The site on this transcriptional regulator from the Patescibacteria group posed a mixed chemical problem. Its largely helical surface placed small and hydrophobic residues among glutamines and charged side chains, so a binder had to cover nonpolar patches while satisfying the polar groups beside them.

Target sequence: MDKALKQKLGHRFKIIEGQVRGLEEMLRKDIYCIDIITQISAVKHALAGIEDALMQNHLSTCVVHQMKKGKENTAIGEILKVYKLKRR

Starting antibody Fv: VH: QVQLQQPGAELVRPGASVKLSCKASGYDFDLGWINWFKQRPDQGLEWIGRIYAGNGETHYNQKFKDKAILTVDRSSSTAYMQLSSLTSEDSAVYYCTRDDPAGFIFFVPVYWGQGTSVTVSS VL: DVVMTQTPLSLPVSLGDQASISCRSSQTLPDDKAKFLLHWYLQKPGQSPKLLIYKASNRASGVPDRFSGSGSGTDFTLKISRVEAEDLGVYFCSQYYRSSITFGGGTKLEIK

Predicted complex (target, then binder):
């Protein structure tokens, strides 16, 4: 993973970490449950954005290399594993 | 730094619709809420609604539910508010806002656009 | 619905004076919840509002320490220890109520 992408995703993880701490504070302050649930939904979508970026990087780097090295079955298997994980 | 750019003014006819833009820069657009506010001179600030830029989830003040539609275009980092069936009561300054994730101030309007003055007149 | 009542509506001061602005909420909440939901904004002439104090007493970034917020329950106060010319404008309190945001009517700080 290139250094610029790693730095970008690290920054986004820090923001999400702060949002989770904010959620815990809302719970302690007995904030309206719907408002807490709404912010949980926002955090879940933020994490999904990081997953998308990681998958795009994997496809454009590791998968390309695996196809060039004759490791097509490994590449396909790993992608299918992720697809199965995300198919809730 | 964080900037929210809004057009300065819109002149519209009664019964028409207008789509107000809010172009964001200087932060992670998809990681925050854009809130919209209406300000008339003697009536202070009213909250219209909010949209989460990451997934398009919206919440509306019930007063504005049939008046305003909030959308986002993540590719251009732009939020929109469409106001419909305009009357003179809709003449106001409209602000877009967002929180400050980089400053760790979440869920509170921190950054404000300069506002769009909407005038509904024949 | 929540009503936020600010007093005074207009506050004429001399530069260097202390200023005190009051905000009362129609919501009855436990003190720490009420503080958590209470914020202050300044709208300078010709400008948009700007966050000044969040969660009743926390200064936003770049806000001088001459600004302080306090209060609990339904009654909150913003104080300016020494008014400067850049402090002039309209001050708003706000409180969150079940996904909604309600503002007070504003207090205009002006030089007499």
């Amino acid at each position: 993973m290139d250094k610029a992408l790693k730095q970008k995703l690290g920054h986004r993880f820090k923001i999400i970490e702060g949002q989770v701490r904010g959620l815990e504070e809302m719970l302690r302050k007995d904030i309206y449950c719907i408002d807490i649930i709404t912010q949980i939904s926002a955090v879940k979508h933020a994490l999904a954005g990081i997953e998308d970026a990681l998958m795009q990087n994997h496809l454009s780097t590791c998968v390309v290399h695996q196809m060039k090295k004759g490791k097509e079955n490994t590449a396909i298997g790993e992608i299918l594993k992720v697809y199965k994980l995300k198919r809730r | 730094q964080v900037q929210l750019q809004q057009p300065g003014a819109e002149l519209v006819r009664p019964g028409a619709s207008v789509k107000l833009s809010c172009k964001a820069s200087g932060y992670d657009f998809d990681l925050g809420w854009i809130n919209w506010f209406k300000q008339r001179p003697d009536q202070g600030l009213e909250w219209i609604g909010r949209i989460y830029a990451g997934n398009g989830e919206t919440h509306y003040n019930q007063k504005f539910k049939d008046k305003a539609i909030l959308t986002v275009d993540r590719s251009s980092s732009t939020a929109y508010m469409q106001l419909s069936s305009l009357t003179s009561e809709d003449s106001a300054v409209y602000y877009c806002t967002r929180d400050d994730p980089a400053g760790f101030i979440f869920f509170v309007p921190v950054y404000w656009g300069q506002g769009t003055s909407v005038t509904v007149s024949s | 619905d929540v009503v936020m009542t600010q007093t005074p509506l207009s506050l004429p001061v001399s530069l260097g004076d202390q200023a005190s602005i009051s905000c009362r909420s129609s919501q009855t909440l436990p003190d720490d919840k009420a503080k958590f939901l209470l914020h202050w904004y300044l709208q300078k002439p010709g400008q948009s509002p700007k966050l000044l104090i969040y969660k009743a007493s926390n200064r936003a970034s770049g806000v001088p320490d001459r600004f302080s917020g306090s209060g609990s329950g339904t009654d909150f106060t913003l104080k300016i220890s020494r008014v400067e010319a850049e402090d002039l404008g309209v001050y708003f309190c706000s409180q969150y109520y079940r996904s909604s945001i309600t503002f007070g009517g504003g207090t205009k700080l002006e030089i007499k």

Nothing was measured in a lab: both the structures and the effects of the edits were computed. H: and L: mark the antibody's heavy and light chains, and unprefixed residues belong to the target. Numbering runs sequentially along each chain. Each mutant was built on, and compared with, the best design so far.

## Mutant 1

H:Asp30Tyr + H:Phe106Ala replaced a CDR-H1 salt bridge partner of Arg12 and a CDR-H3 ring resting on Gln19. Predicted affinity decreased, and the pair was dropped. H:Tyr30 lay against Gly49, H:Ala106 had no lasting contact, and H:Leu31 lost its backbone hydrogen bond to Gln19. Losing either the charge or the bulk could have been responsible.

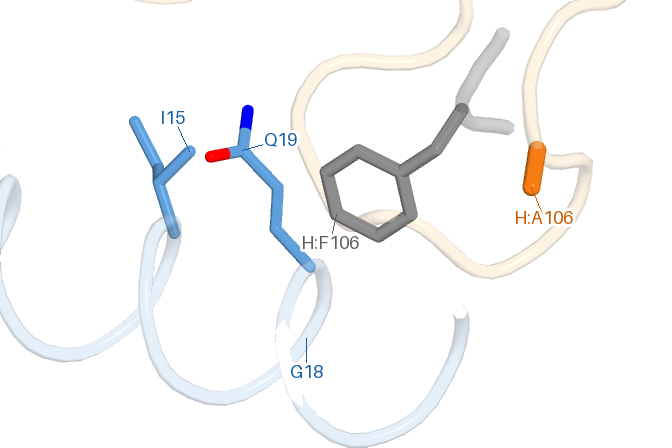
H:Phe106Ala near Ile15, Gly18 and Gln19, with the old side chain gray, the new one orange and target residues blue. In every panel, a dashed line is a polar contact in that particular model; the text goes by what most predictions agree on, which may be fewer bonds.

## Mutant 2

H:Phe106Trp + L:Asp32Arg enlarged the ring on Gln19 and reversed a CDR-L1 charge that grazed Lys29. Predicted affinity was essentially unchanged, so neither edit was kept. H:Trp106 covered Gln19, Gly22 and Gln39, and L:Arg32 leaned on Lys29. Extra contact alone was evidently not enough.

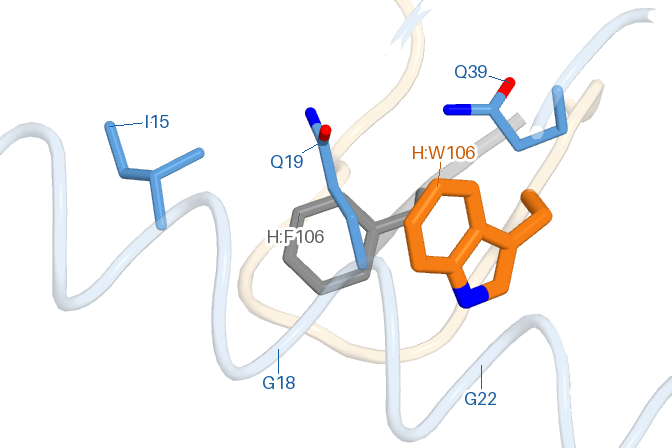
H:Phe106Trp with Gln19, Gly22 and Gln39.

## Mutant 3

H:Trp33Phe + L:Arg98Gly altered a CDR-H1 indole that touched Thr38 and hydrogen-bonded to Gln39, and a CDR-L3 arginine lying on Tyr32. The mutant was predicted to bind more weakly and was set aside. H:Phe33 touched Thr38 and Ala42 but had no donor for Gln39, while L:Gly98 only brushed the target. H:His59 and L:Tyr96 also lost contacts, and either edit may have contributed.

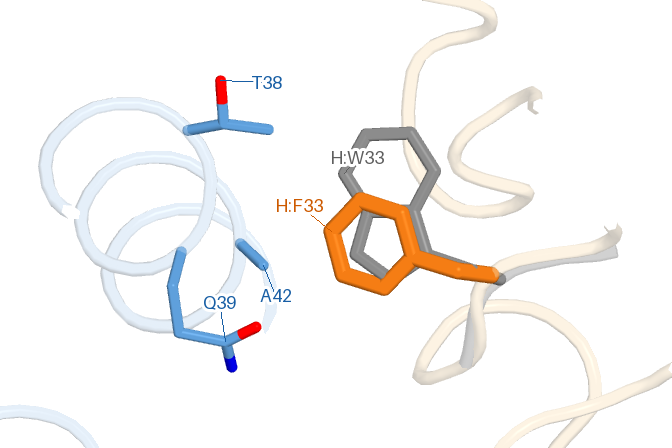
H:Trp33Phe beside Thr38, Gln39 and Ala42.

## Mutant 4

H:Phe107His + L:Ser99Arg changed a CDR-H3 ring that skimmed Met26 and Gln39 and a CDR-L3 serine hydrogen-bonded to Asp35. Predicted affinity held steady, and the pair was not kept. H:His107 made no stable contact, while L:Arg99 traded Asp35 for contact with Ile34 and a hydrogen bond to Thr38, perhaps an even exchange.

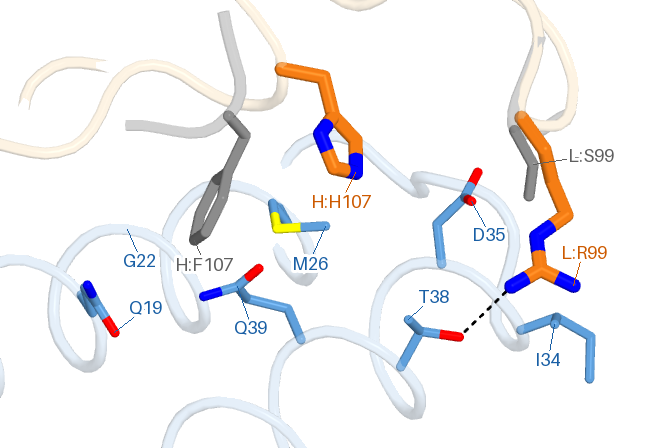
L:Ser99Arg + H:Phe107His with Met26, Ile34, Asp35, Thr38 and Gln39.

## Mutant 5

L:Phe36Ile + L:Ser99Lys replaced that serine again, along with a CDR-L1 ring spanning Glu25, Met26, Lys29 and Ile31. The mutant was predicted to bind about as tightly and was not adopted. L:Ile36 retained only Lys29 and Ile31, while L:Lys99 kept the backbone bond to Asp35 and added Ile34. Both positions appeared tolerant, unless their effects cancelled.

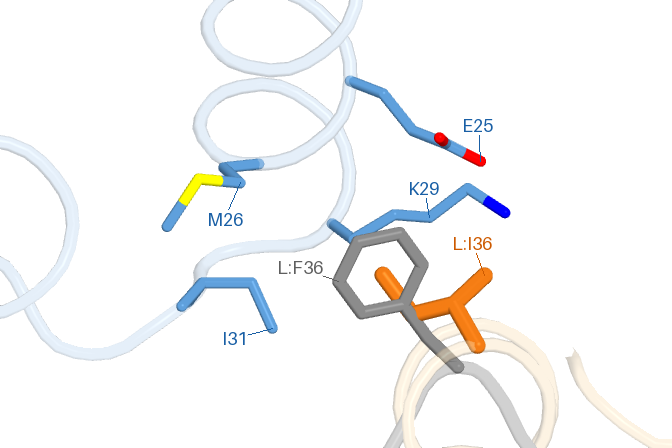
L:Phe36Ile among Glu25, Met26, Lys29 and Ile31.

## Mutant 6

H:Phe106Leu + L:Tyr96Phe swapped the ring on Gln19 for a branched chain and removed the hydroxyl from a CDR-L3 tyrosine touching Asp35. Predicted affinity increased, and both edits were carried forward. L:Phe96 still touched Asp35, while H:Leu106 reached Gln19, Gly22, Met26 and Gln39. Leucine may have fitted between the helices better than a flat ring, though neither edit was tested alone.

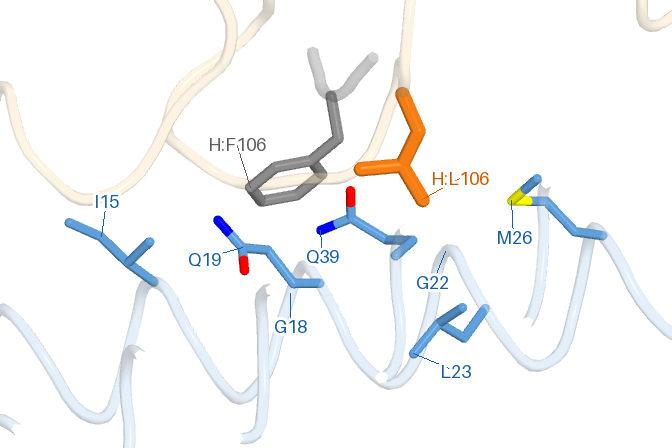
H:Phe106Leu among Gln19, Gly22, Leu23, Met26 and Gln39.

## Mutant 7

H:Leu31Asn + H:Gly103Arg changed a CDR-H1 leucine lying against Arg12, Ile15 and Ala46 and a CDR-H3 glycine just reaching Gly18 and Gln19. Predicted affinity was much lower, and both were discarded. H:Asn31 hydrogen-bonded to Gln19 but left Arg12 and Ile15, and H:Arg103 found no steady partner. The bonds from H:Asp30 to Arg12 and H:Trp33 to Gln39 also disappeared. Lost hydrophobic cover or crowding at the former glycine could explain the fall.

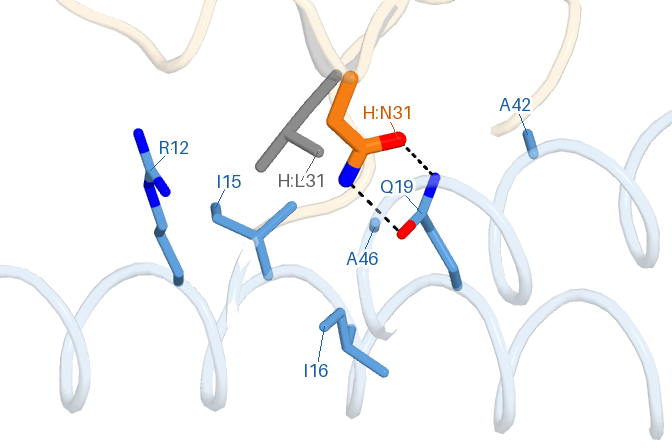
H:Leu31Asn near Arg12, Ile15, Gln19 and Ala46.

## Mutant 8

L:Arg98Thr alone shortened the side chain lying on Tyr32. This mutant was predicted to bind far more weakly and was rejected. L:Thr98 still touched Tyr32, but contacts vanished elsewhere, including those from H:Asp28 to Arg12 and H:Leu106 to Gln39. Arginine's long, cationic side chain suits an aromatic face and may have steadied the whole pose, though the local contacts did not explain so large a drop.

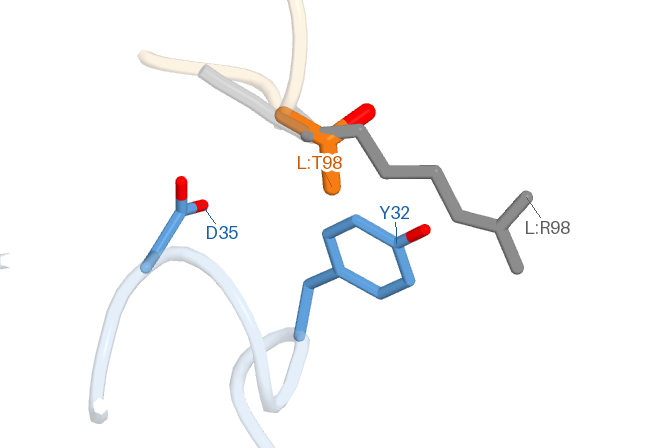
L:Arg98Thr beside Tyr32 and Asp35.

## Mutant 9

H:Tyr52Phe + L:Asp32Arg revisited the charge near Lys29 and altered a CDR-H2 tyrosine that touched Ala42 and His45 and hydrogen-bonded to the Ala42 backbone. Predicted affinity stayed level, so neither edit was retained. H:Phe52 kept the packing without the bond. L:Arg32 touched Lys29, bonded to the Arg28 backbone and formed a salt bridge with Asp30, while H:Asp28 lost its bridge to Arg12. Gains and losses may have balanced.

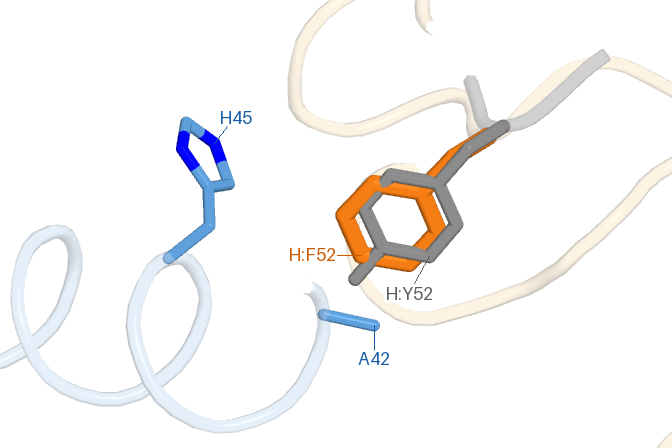
H:Tyr52Phe against Ala42 and His45.

## Mutant 10

H:Leu31Met + H:Phe107Tyr changed the leucine on Arg12, Ile15 and Ala46 and the ring now resting on Met26 and Gln39. Predicted affinity was higher, making this the best design so far. H:Met31 exchanged Ala46 for Ile16, H:Tyr107 added hydrogen bonds to the backbones of Asp35 and Gln39, and H:Leu106 reached Leu23. A flexible hydrophobic chain and an anchoring hydroxyl were both plausible causes.

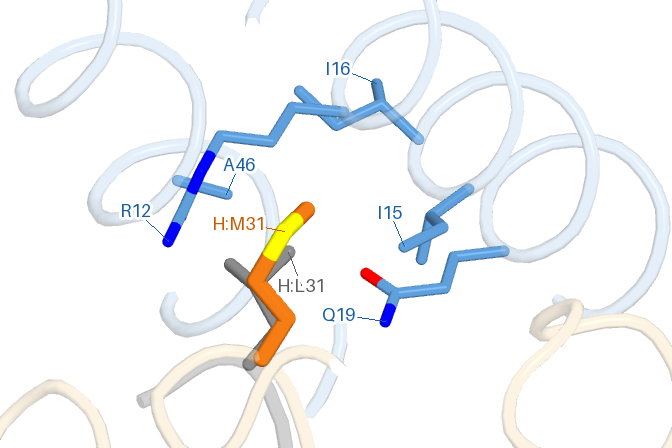
H:Leu31Met with Arg12, Ile15, Ile16, Gln19 and Ala46.

## Mutant 11

L:Lys55Tyr replaced the CDR-L2 lysine that formed a salt bridge with Glu25. Predicted affinity was about the same, and lysine stayed. L:Tyr55 made no lasting contact, and several heavy chain contacts shifted. The bridge was probably worth little, as is common when water competes for the charges.

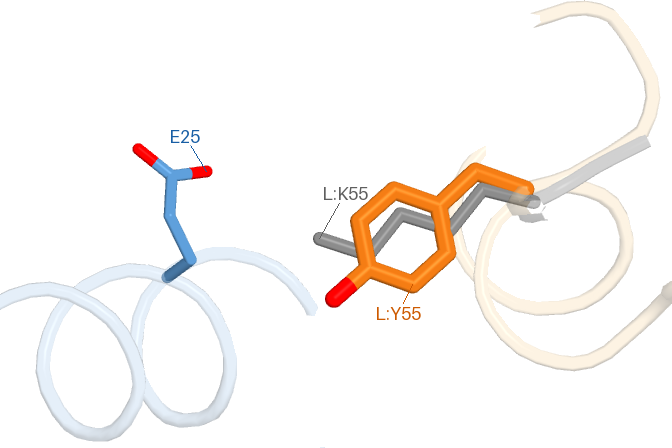
L:Lys55Tyr near Glu25.

## Mutant 12

H:Tyr107His + L:Lys55Gly removed that lysine together with the tyrosine contacting Met26, Asp35 and Gln39. Predicted affinity decreased, so the pair was abandoned. Neither new residue held on to the target, and H:Leu106 slipped off Gln19 and Gly22. Since the salt bridge had seemed dispensable, losing the tyrosine was the likelier cause, although glycine could also have loosened CDR-L2.

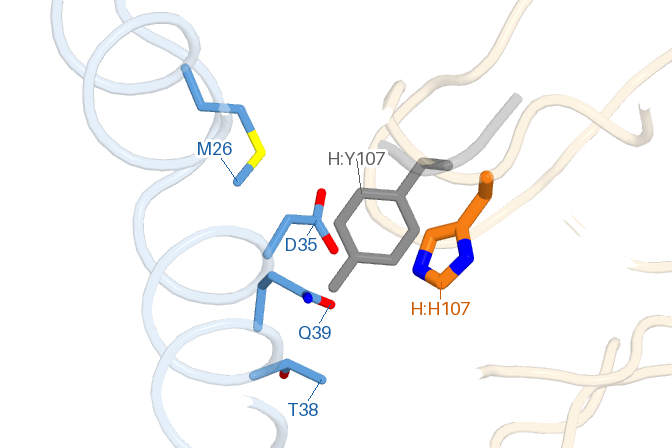
H:Tyr107His with Met26, Asp35, Thr38 and Gln39.

## Mutant 13

H:Tyr52His changed a ring that by then only rested on Ala42. The mutant was predicted to bind more tightly and became the best design so far. H:His52 also touched Ala42, and H:Met31 gained contact with Ala46. The smaller ring may have let CDR-H1 settle closer, but its own contacts offered no explanation.

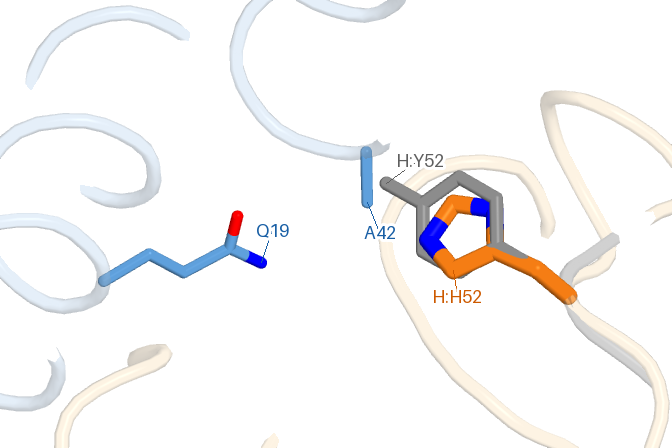
H:Tyr52His near Gln19 and Ala42.

## Mutant 14

L:Lys55Tyr replaced the partner of Glu25 again, now alongside H:His52. Predicted affinity showed no clear change, and the edit was left out. L:Tyr55 again lacked a stable contact, and H:Leu106 lost Gln19. The repeat supported a minor role for this salt bridge.

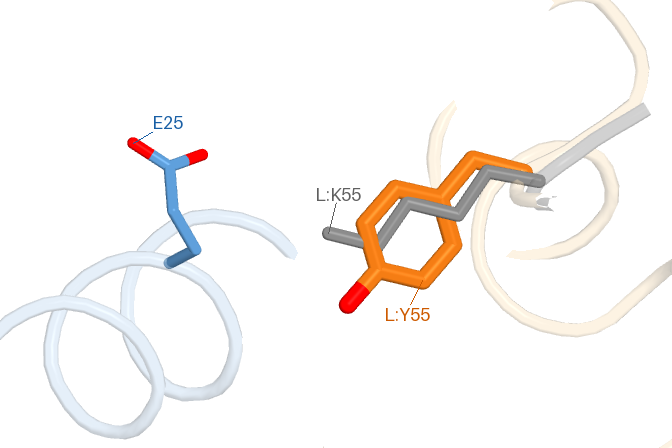
L:Lys55Tyr and Glu25 in the design carrying H:His52.

## Mutant 15

H:Gly54Ala + H:Leu106Arg altered a CDR-H2 glycine grazing His45 and the leucine nestled among Gln19, Gly22, Leu23, Met26 and Gln39. Predicted affinity decreased sharply, and neither edit survived. H:Ala54 still only grazed His45, while H:Arg106 kept just the two glutamines. A charge probably suited this partly hydrophobic pocket poorly, though replacing glycine could also have strained CDR-H2.

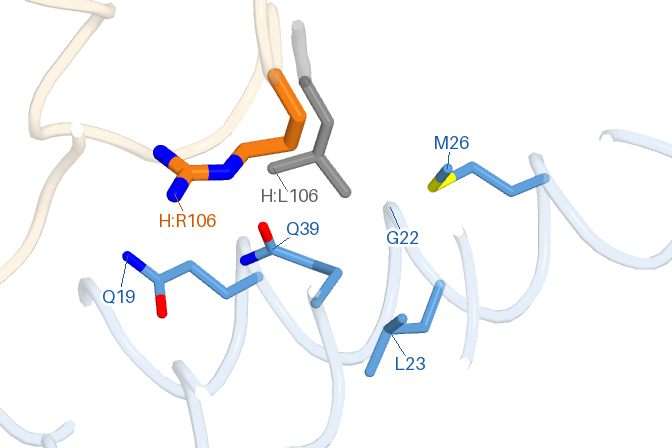
H:Leu106Arg among Gln19, Gly22, Leu23, Met26 and Gln39.

## Mutant 16

H:Met31Tyr put a ring where methionine touched Arg12, Ile15, Ile16 and Ala46. Predicted affinity was lower, so methionine remained. H:Tyr31 kept all those partners and the backbone bond to Gln19, but H:Asp30 lost its salt bridge to Arg12. The rigid, bulkier side chain may have displaced its neighbour.

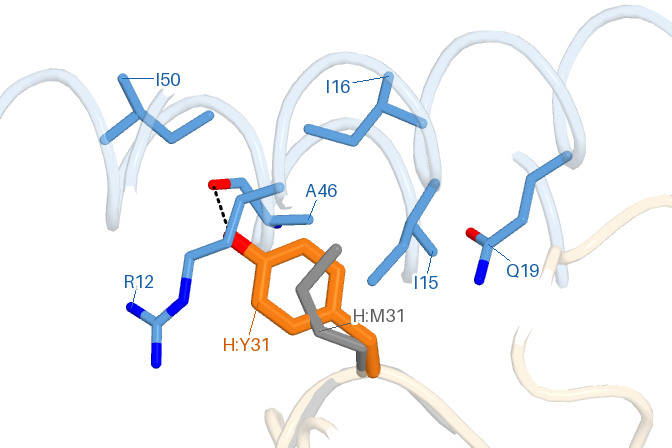
H:Met31Tyr with Arg12, Ile15, Ile16, Ala46 and Ile50.

## Mutant 17

H:Asn55Thr + H:Phe104Thr changed a CDR-H2 asparagine on His45 and a CDR-H3 ring loosely over Gly18, Arg21 and Gly22. Predicted affinity was effectively unchanged, and the pair was not taken up. H:Thr55 touched His45 and H:Thr104 touched Gly18, suggesting that small side chains sufficed at both places.

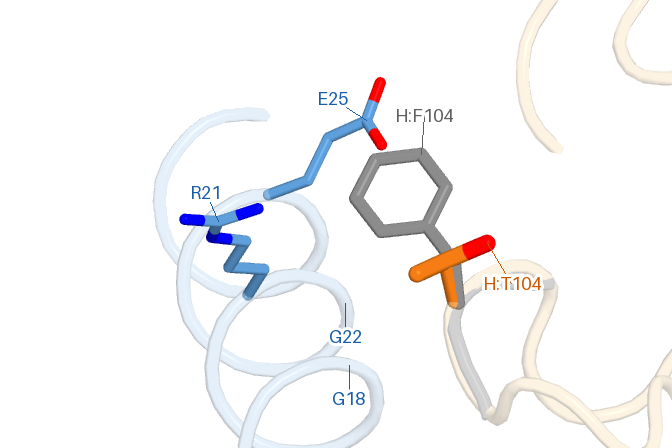
H:Phe104Thr near Gly18, Arg21, Gly22 and Glu25.

## What the target wanted

The best design overall was mutant 13, carrying H:Leu31Met + H:Tyr52His + H:Phe106Leu + H:Phe107Tyr + L:Tyr96Phe. It was predicted to bind far more tightly than the starting antibody, with a confidently modelled interface.

Final sequence: VH: QVQLQQPGAELVRPGASVKLSCKASGYDFDMGWINWFKQRPDQGLEWIGRIHAGNGETHYNQKFKDKAILTVDRSSSTAYMQLSSLTSEDSAVYYCTRDDPAGFILYVPVYWGQGTSVTVSS VL: DVVMTQTPLSLPVSLGDQASISCRSSQTLPDDKAKFLLHWYLQKPGQSPKLLIYKASNRASGVPDRFSGSGSGTDFTLKISRVEAEDLGVYFCSQFYRSSITFGGGTKLEIK

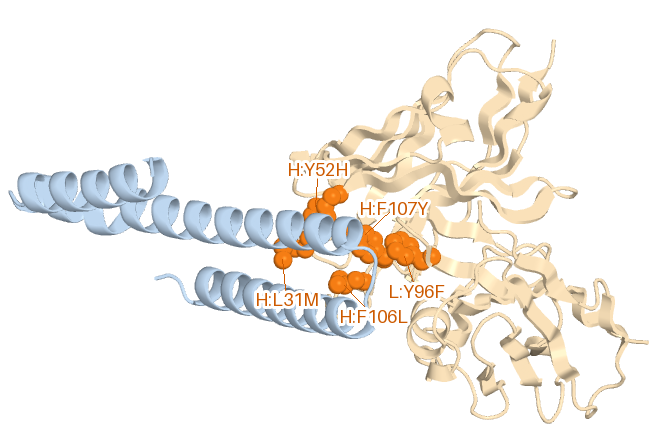
The final complex, with the target pale blue, the binder pale orange and side chains that differ from the start as orange spheres.

The predictions favored aliphatic side chains at two hydrophobic patches: methionine at H:31 against Ile15, Ile16 and Ala46, and leucine at H:106 against Gly22, Leu23 and Met26. They also favored tyrosine at H:107, covering Met26 and bonding to the Asp35 backbone. All three arrived in paired edits, so their individual shares remained uncertain. Single edits supported histidine over tyrosine at H:52 and, most strongly, arginine over threonine at L:98 against Tyr32.

Around these positions, the favored designs kept H:Asp28 and H:Asp30 facing Arg12, H:Trp33 bonded to Gln39, and glycines at H:54 and H:103. H:55, H:104, L:32, L:36, L:55 and L:99 looked more forgiving. The predictions argued for avoiding asparagine or tyrosine at H:31, alanine or arginine at H:106, histidine in place of H:Tyr107, and any assumption that more contacts meant higher affinity.